The target is the N-glycosidase YbiA-like protein of Ostrea edulis, possibly a single domain of it.

Target sequence: MSPMDEQEDVVAFAGQDNPLSNFFPTELKIFGATYSSAEQAFQHVKAMRSGDLNKAESISNAETALDAKRIGNQILVSDAWLDSRDEVMREILESKIKQCEEIRETLGKIKKTNILAEATWDTYWGTGLNNVGTIHTVMQRCPGQNKLGRMLDNLARQMQVNRSNSKQRSGTRASNKSTSGK

Starting minibinder sequence: QELTKEEILENIREFARNFVDYYRDLKESGDPEQVREFKSQFERFVEFLKDEGVSKELLLEEFRKVLNE

A model of the two together, with the target as the first chain:
């Protein structure tokens, strides 16, 4: 059999109890503010970049990540937001991995051969299926792109998160030496 | 490897609930680009169900049940 038979189990995640989920309650300091979840941070940036200051305030005061998402779904989004949403999510997840012990611990228990998959109906960020649907469907047949799961996996690899303590990386990914770009 | 019929039905019910909630929010936004994106997402889910052998009548029946909750 091919290398594919070497166990590529899907780790499906969703909901506020799973540290991999944007809905997990965790204090995040990013973009000059403090948020109570990755979801709140994401929806707040959406509001700010779309020029909806009233919804930005409502999102800042949201009691739950779900409330923040519901408010954010009502925003008339700007092109600036649409062009930046992937990078914003990446920055939030990178910040979360640095600041949230629970996500680092959870990632540390997951094999590099496991596929991380957000089991939600959203077909941009998630698989488009619930948990059972996600674990029983090969990724290529899922209705969703699973961008969130793919992004988390890429970040965990880049930041060398593993079952043992992460090694210090050199931070040299695109270091042409043209040097100094900071 | 294959989803059972009950597992497919559960996915349909969850999709329909999220559709109703999201569509209400989307109407409040007044954003036609988000409507087009949502329609594309819906079509991907319908294509998945087609590949799993789900009849259109079954899909519509389950959707109707959720919308009447």
């Amino acid at each position: 059999m091919s290398p594919m038979d070497e166990q590529e189990d899907v780790v499906a995640f969703a909901g506020q109890d799973n540290p991999l989920s944007n809905f997990f309650p965790t204090e995040l300091k990013i973009f000059g503010a403090t948020y109570s979840s990755a979801e709140q941070a994401f929806q707040h940036v959406k509001a700010m970049r779309s020029g909806d200051l009233n919804k930005a305030e409502s999102i800042s005061n949201a009691e739950t990540a779900l409330d923040a998402k519901r408010i954010g779904n009502q925003i008339l989004v700007s092109d600036a937001w649409l062009d930046s949403r992937d990078e914003v999510m990446r920055e939030i997840l990178e910040s979360k991995i640095k600041q949230c012990e629970e996500i680092r611990e959870t990632l540390g228990k997951i094999k590099k051969t496991n596929i991380l998959a957000e089991a939600t109906w959203d077909t941009y960020w998630g698989t488009g299926l619930n948990n059972v649907g996600t674990i029983h469907t090969v990724m290529q047949r899922c209705p969703g792109q699973n961008k969130l799961g793919r992004m988390l996996d890429n970040l965990a690899r880049q930041m060398q998160v593993n079952r043992s303590n992460s090694k210090q990386r050199s931070g040299t990914r695109a270091s042409n030496k043209s040097t100094s770009g900071k | 490897q294959e989803l059972t019929k009950e597992e497919i039905l559960e996915n349909i019910r969850e999709f329909a609930r999220n559709f109703v909630d999201y569509y209400r929010d989307l109407k409040e936004s007044g954003d036609p680009e988000q409507v087009r994106e949502f329609k594309s997402q819906f079509e991907r889910f319908v294509e998945f169900l087609k590949d799993e052998g789900v009849s259109k009548e079954l899909l519509l029946e389950e959707f109707r049940k959720v919308l009447n909750e």

Every structure and outcome here is a computed prediction, and none has been measured in a lab.

## Design 1: tyrosine at position 18

The mutation is tyrosine in place of Asn18, which sits in the binder's first helix and rests against the target's Trp121. With it, the binder is predicted to hold the target more firmly than the starting design does, so Tyr18 is carried forward.

The tyrosine also lies against Trp121, and its ring probably covers the indole better than a small amide can. Elsewhere, binder Gln1, Arg44 and Phe45 pick up contacts with target His136, Thr123 and Leu129 respectively, while binder Gln41 loses its hydrogen bonds to Thr123.

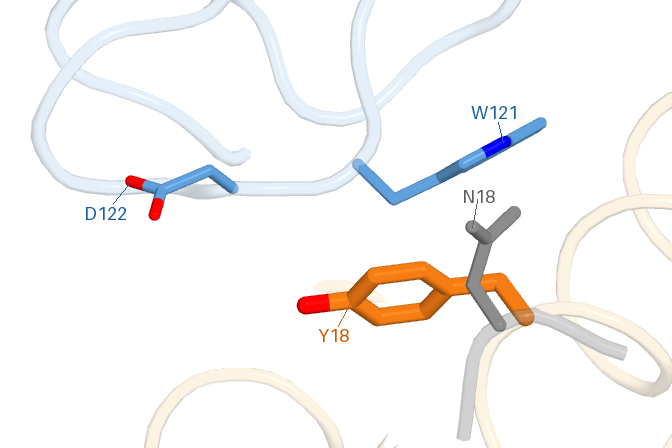
Tyrosine in place of Asn18 near target Trp121 and Asp122, with the old side chain gray, the new one orange and target residues blue. Dashes in these pictures mark polar contacts in a single prediction; the description keeps to bonds found in a majority of the models.

## Design 2: asparagine at position 31

Asp31, in the loop after the binder's first helix, touches target Leu76 and hydrogen-bonds to the backbone of Val77. Following a mutation to asparagine, the binder is expected to bind about as tightly as the best design so far, and Asp31 stays.

Asparagine reproduces both interactions, though binder Asp25 loses its hydrogen bond to target Gln74. In this setting the negative charge seems dispensable.

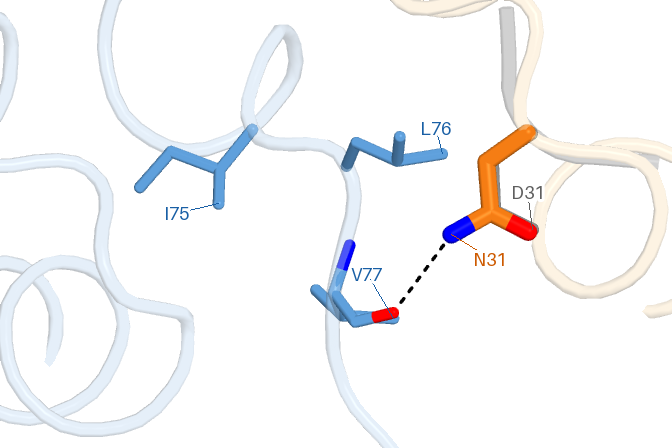
Asparagine in place of Asp31, with target Ile75, Leu76 and Val77.

## Design 3: threonine at position 48

This design puts threonine in place of Phe48, a residue of the binder's second helix that lies against target Leu129 and Pro143. Under this mutation, the predicted interaction is strongly disfavoured, and it is dropped.

The binder can no longer be placed reliably on the target, so there are no new contacts to interpret. A short, partly polar side chain probably cannot cover the nonpolar loop residues that the phenyl ring reaches.

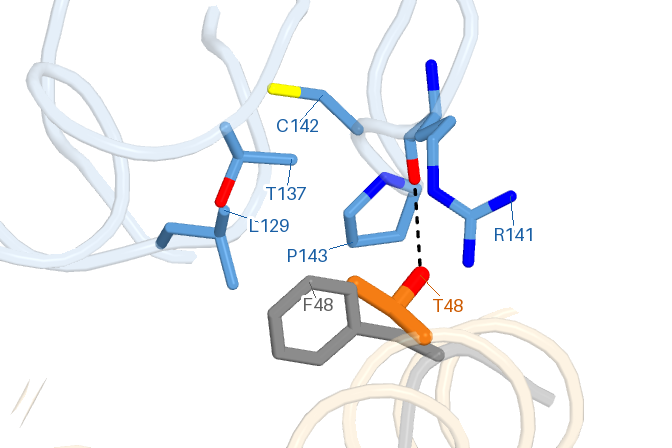
Threonine in place of Phe48, with target Leu129, Thr137, Arg141, Cys142 and Pro143.

## Design 4: serine at position 1

Here serine goes in place of Gln1, at the binder's N-terminal tip, which touches target His136. Carrying it, the binder is essentially unchanged in predicted binding, and Gln1 stays.

Serine makes no lasting contact with the target. Chain ends tend to be mobile, which may explain why the contact with His136 counts for so little.

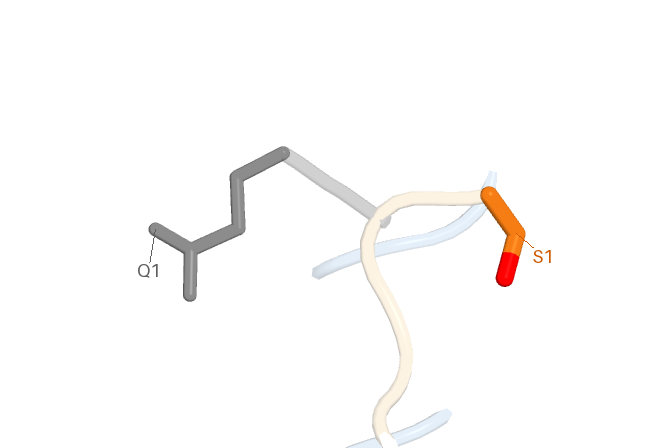
Serine in place of Gln1, with the old binder laid onto the new pose and no target residue near enough to draw.

## Design 5: phenylalanine at position 18

The mutation is phenylalanine in place of the binder's Tyr18, whose ring meets target Trp121. I'd call it neutral for predicted binding against the best design so far, which keeps its tyrosine.

Phenylalanine lies against Trp121 too. Because it lacks only the hydroxyl, the comparison suggests that tyrosine's advantage over asparagine comes from the ring.

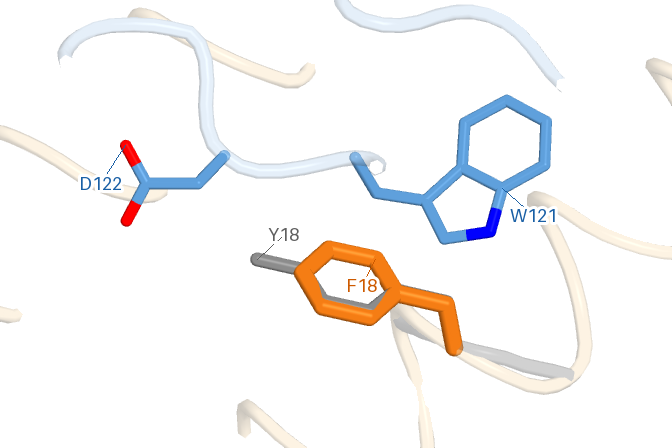
Phenylalanine in place of Tyr18, with target Trp121 and Asp122.

## Design 6: lysine at position 44

Arg44, in the binder's second helix, hydrogen-bonds to target Thr123 and rests against both Thr123 and Pro143. Lysine in its place leaves modelled binding about as it is, and is not adopted.

Lysine touches the same residues without the hydrogen bond. Binder Glu7 gains a hydrogen bond to target His136 and binder Asp25 reaches target Arg70, while the binder's N-terminal contacts thin out. A long, flexible, positive side chain appears to be enough at 44.

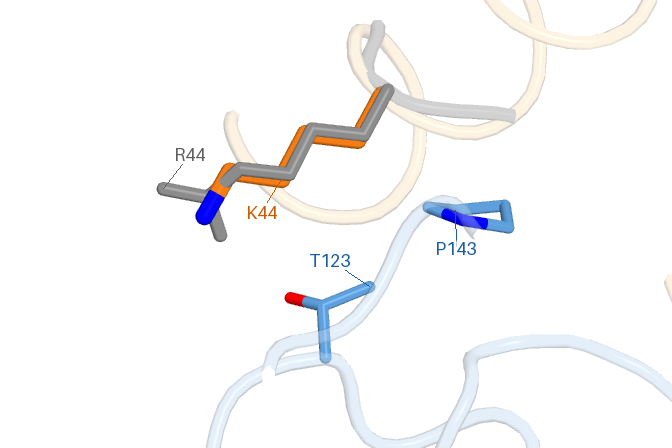
Lysine in place of Arg44, with target Thr123 and Pro143.

## Design 7: glutamate at position 44

This design has glutamate in place of the binder's Arg44, the partner of target Thr123 and Pro143. With it, the binder is predicted to hold the target far less firmly than the best design so far, so arginine stays.

Glutamate only grazes those residues, and the binder shifts. Binder Asp25 loses target Gln74, and binder Asp31 loses its hydrogen bond to the Val77 backbone. Since lysine is tolerated, shorter reach or reversed charge is the likely cause, and this mutation cannot separate the two.

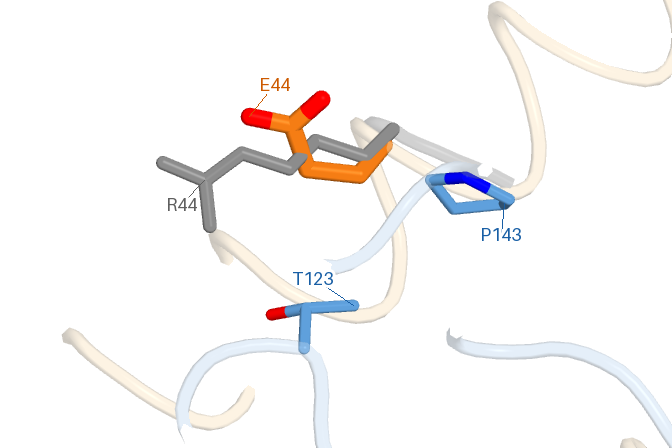
Glutamate in place of Arg44, with target Thr123 and Pro143.

## Design 8: tryptophan at position 44

Now tryptophan goes in place of the binder's Arg44, beside target Thr123 and Pro143. Following this mutation, the binder is expected to bind much less tightly than the best design so far, and the change is discarded.

The indole touches Pro143 but not Thr123, and the binder moves on the target. Binder Gln1, Glu14 and Phe45 lose contact with target His136, Trp121 and Leu129 respectively. Size alone does not seem to serve here: the side chains that work are both slender and positive.

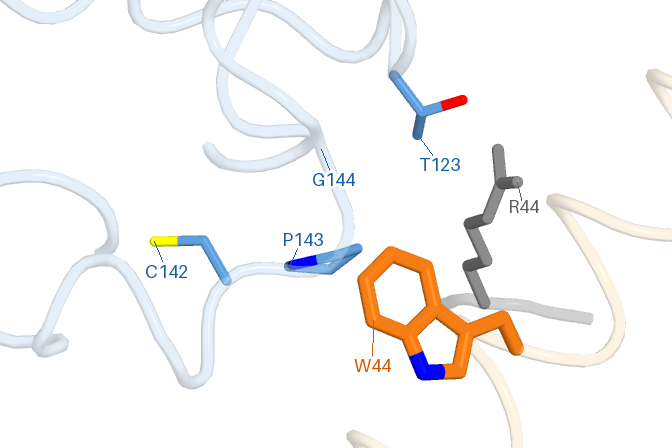
Tryptophan in place of Arg44, with target Thr123, Cys142, Pro143 and Gly144.

## Design 9: glycine at position 45

The mutation is glycine in place of Phe45, which extends from the binder's second helix to target Leu129. Under it, the computed interaction is heavily disfavoured relative to the best design so far, and Phe45 stays.

Glycine makes no stable contact. Binder Asn11 loses its hold on target Asn130, and binder Leu3 leaves target Gly133, although binder Asp21 and Asp25 reach target Arg70. Removing the ring probably leaves a hollow beside Leu129, and glycine may also loosen the helix.

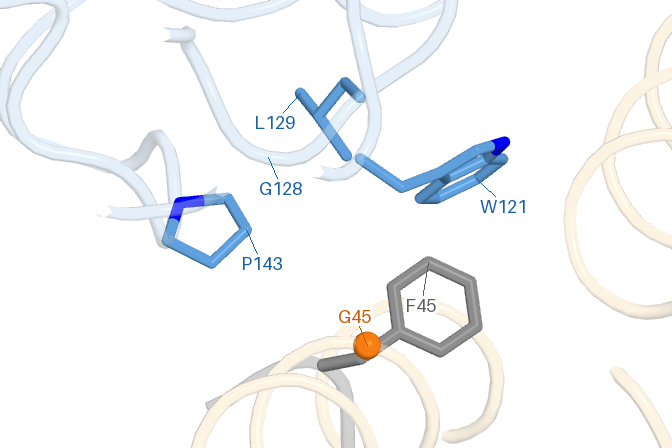
Glycine in place of Phe45, with target Trp121, Gly128, Leu129 and Pro143.

## Design 10: aspartate at position 15

Phe15, in the binder's first helix, lies against target Trp121. Carrying aspartate in its place, the binder is severely impaired in predicted binding compared with the best design so far, so Phe15 is retained.

Aspartate still touches Trp121 and forms hydrogen bonds to it and to target Asn130. Binder Asp21 and Asp25 reach target Arg70, but binder Gln1 and Leu3 lose their contacts around target His136. The new hydrogen bonds probably cannot repay the cost of losing a ring and partly burying a charge.

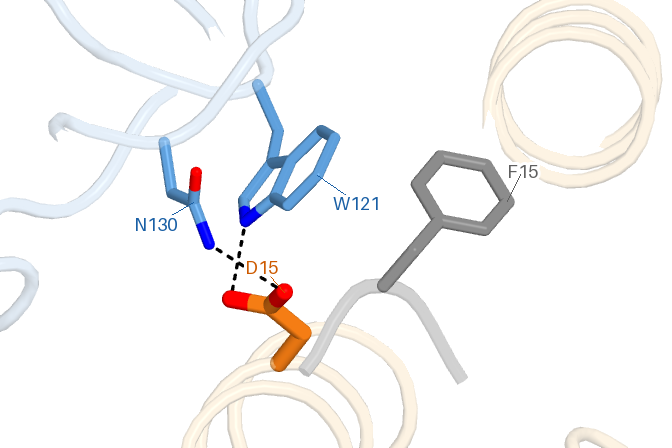
Aspartate in place of Phe15, with target Trp121 and Asn130.

## Design 11: isoleucine at position 48

This design has isoleucine in place of the binder's Phe48, which covers target Leu129 and Pro143. I'd call it a heavy loss for predicted binding against the best design so far, and it is not kept.

As with threonine, no dependable binding arrangement emerges. Isoleucine is fully nonpolar, so hydrophobicity alone seems insufficient. The site probably needs the reach and flat face of the ring, and both replacements also branch close to the backbone, which suits a helix less well.

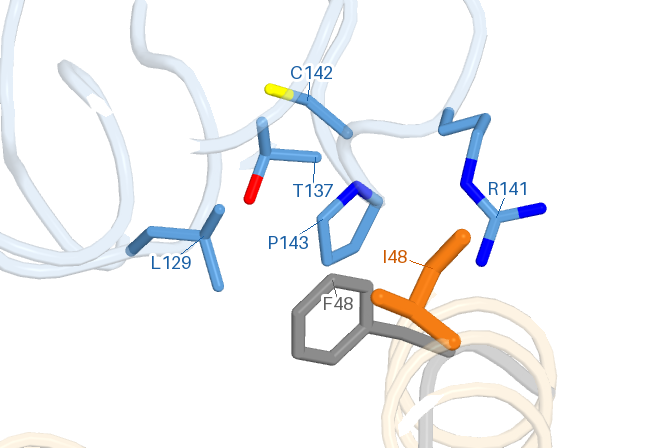
Isoleucine in place of Phe48, with target Leu129, Thr137, Arg141, Cys142 and Pro143.

## Design 12: glutamine at position 7

Glu7, early in the binder's first helix, touches target Val132. Glutamine in its place leaves computed binding level with the best design so far, and Glu7 stays.

Glutamine keeps the Val132 contact, while binder Gln1 slips off target His136. The valine presumably meets the carbon stem that both side chains share, so the charge matters little.

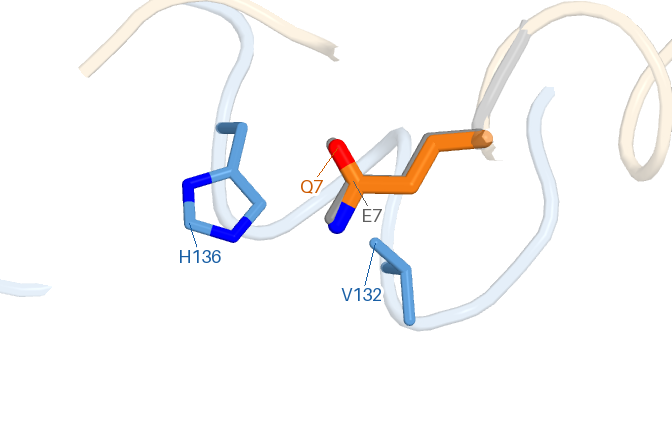
Glutamine in place of Glu7, with target Val132 and His136.

## Design 13: tyrosine at position 52

The mutation is tyrosine in place of Glu52, which forms a salt bridge from the binder's second helix to target Arg141. With it, the binder is predicted to hold the target more firmly, and this becomes the best design so far, carrying Tyr18 and Tyr52.

The tyrosine itself has no consistent target contact. Binder Phe15, however, now also meets target Thr120, Gly128 and Leu129. Binder Asn11 loses a hydrogen bond to target Asn130, and binder Glu14 packs less against Trp121 and Asn130. The gain may come indirectly from a better seating of Phe15, but the contacts do not show how Tyr52 would cause that.

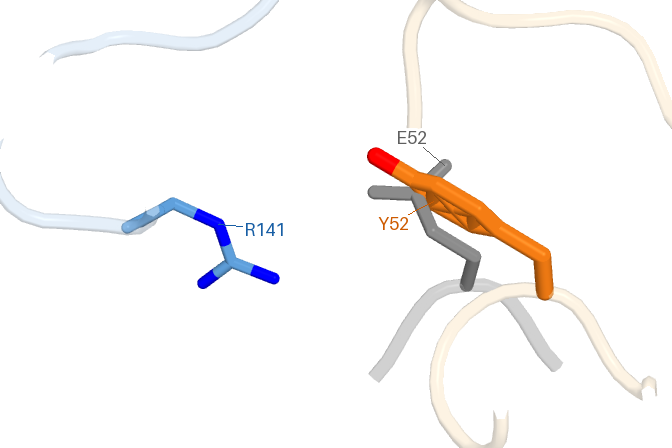
Tyrosine in place of Glu52, with target Arg141.

## Design 14: asparagine at position 31, alongside Tyr52

Asparagine again goes in place of the binder's Asp31, which in the best design so far touches only target Leu76. Following the mutation, the binder is expected to bind less tightly, and Asp31 stays.

Asparagine leaves Leu76 and hydrogen-bonds to the backbone of target Asn73, Gln74 and Ile75. Meanwhile binder Asp21 and Asp25 lose contact with target Arg70, including the salt bridge from Asp21. The loop's new bonds may draw the first helix away from that arginine. The same mutation is neutral in design 2, so its effect appears to depend on the surrounding interface.

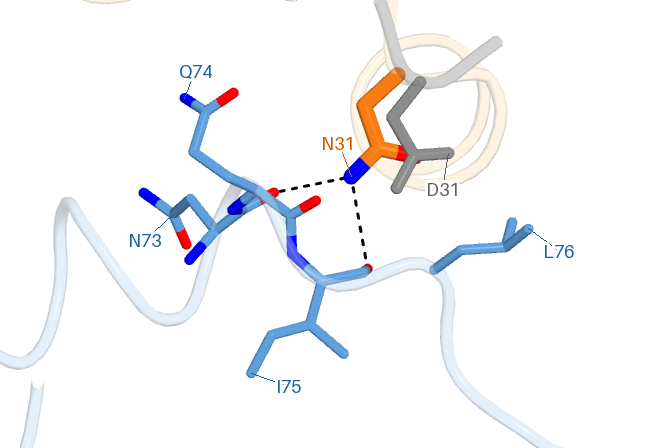
Asparagine in place of Asp31, with the old binder laid onto the new pose and target Asn73, Gln74, Ile75 and Leu76 drawn.

## Design 15: aspartate at position 48

Here aspartate goes in place of the binder's Phe48, opposite target Leu129 and Pro143. Under this mutation, the modelled interaction is strongly disfavoured relative to the best design so far, and it is dropped.

The binder's position on the target becomes uncertain. Aspartate is short and charged, a likely mismatch for this nonpolar patch even with target Arg141 nearby.

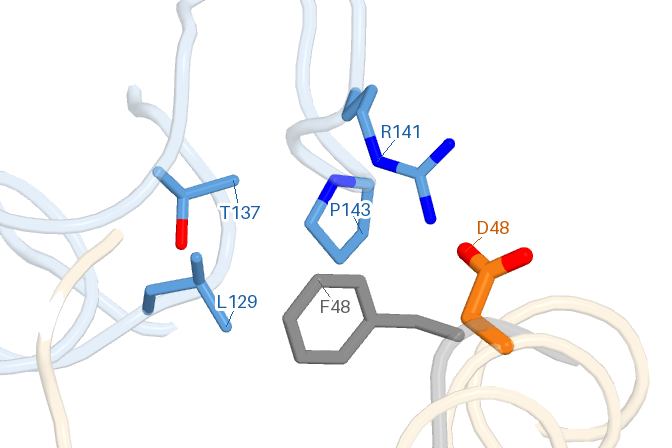
Aspartate in place of Phe48, laid onto the earlier design's pose, with target Leu129, Thr137, Arg141 and Pro143.

## Design 16: threonine at position 48, alongside Tyr52

This design puts threonine in place of the binder's Phe48, which still rests on target Leu129 and Pro143. Carrying it, the binder is greatly impaired in predicted binding against the best design so far, and Phe48 stays.

This time the contacts can be read. Threonine touches Pro143 but misses Leu129, and a new hydrogen bond from binder Tyr52 to target Thr137 does not compensate. This supports the idea that position 48 must span both nonpolar residues.

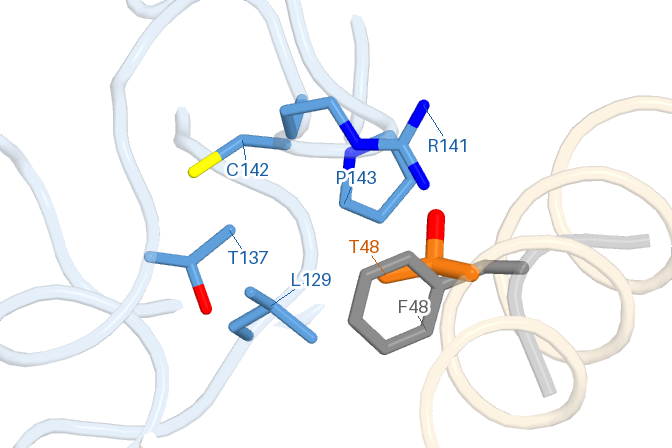
Threonine in place of Phe48 in the Tyr52 binder, with target Leu129, Thr137, Arg141, Cys142 and Pro143.

## Design 17: tyrosine at position 19

The mutation is tyrosine in place of Phe19, a residue of the binder's first helix that touches target Trp121. I'd call it neutral for predicted binding against the best design so far, and Phe19 stays.

Tyrosine keeps the Trp121 contact, while binder Phe15 loses target Gly128. As at position 18, the hydroxyl seems to make little difference.

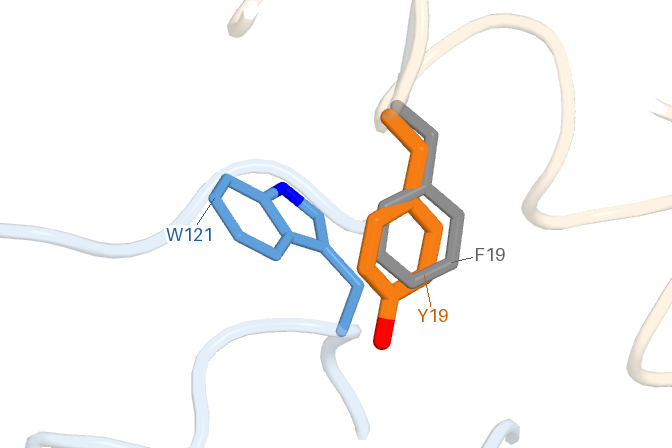
Tyrosine in place of Phe19, with target Trp121.

## What the target wants from a binder

The best overall is design 13, with tyrosine in place of both Asn18 and Glu52. Its predicted binding is far better than the starting design's, and its interface is modelled with confidence.

Final sequence: QELTKEEILENIREFARYFVDYYRDLKESGDPEQVREFKSQFERFVEFLKDYGVSKELLLEEFRKVLNE

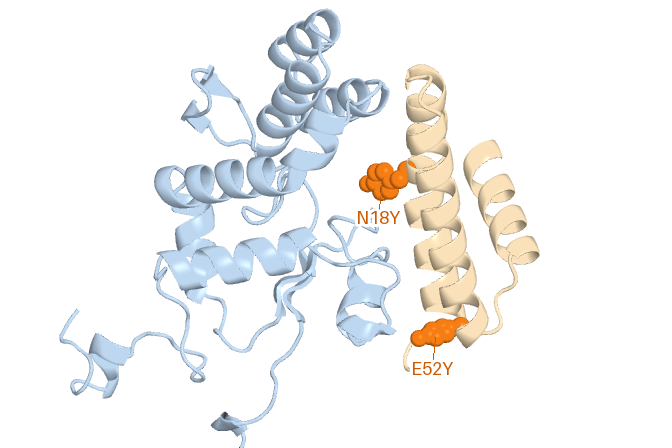
The whole final complex, with the target pale blue, the binder pale orange and the side chains that differ from the start as orange spheres.

The predictions favour aromatic cover for the target's loops. Target Trp121 is met by binder Phe15, Tyr18, Phe19 and Tyr22, and either phenylalanine or tyrosine serves at 18 and 19. Target Leu129 is met by binder Phe15, Phe45 and Phe48, the last also reaching Pro143. These three phenylalanines are best kept, since every smaller or charged replacement tried is predicted to cost heavily, even where new hydrogen bonds form.

Beside target Thr123, the predictions favour a long, flexible, positive side chain at binder position 44, with arginine or lysine well ahead of glutamate or tryptophan. At another edge, binder Asp21 and Asp25 form salt bridges with target Arg70, and Asp25 hydrogen-bonds to Asn73 and Gln74. Neither aspartate is mutated here, so their value is inferred, but Asp31 is the safer choice in the neighbouring loop. Binder positions 1 and 7 accept the mild changes tried.

At binder position 52, tyrosine is favoured over glutamate for reasons that remain unclear, and target Arg141 pairs with binder Asp51 in the final design. Above all, the predictions argue against trading the rings over Trp121, Leu129 and Pro143 for extra polar contacts.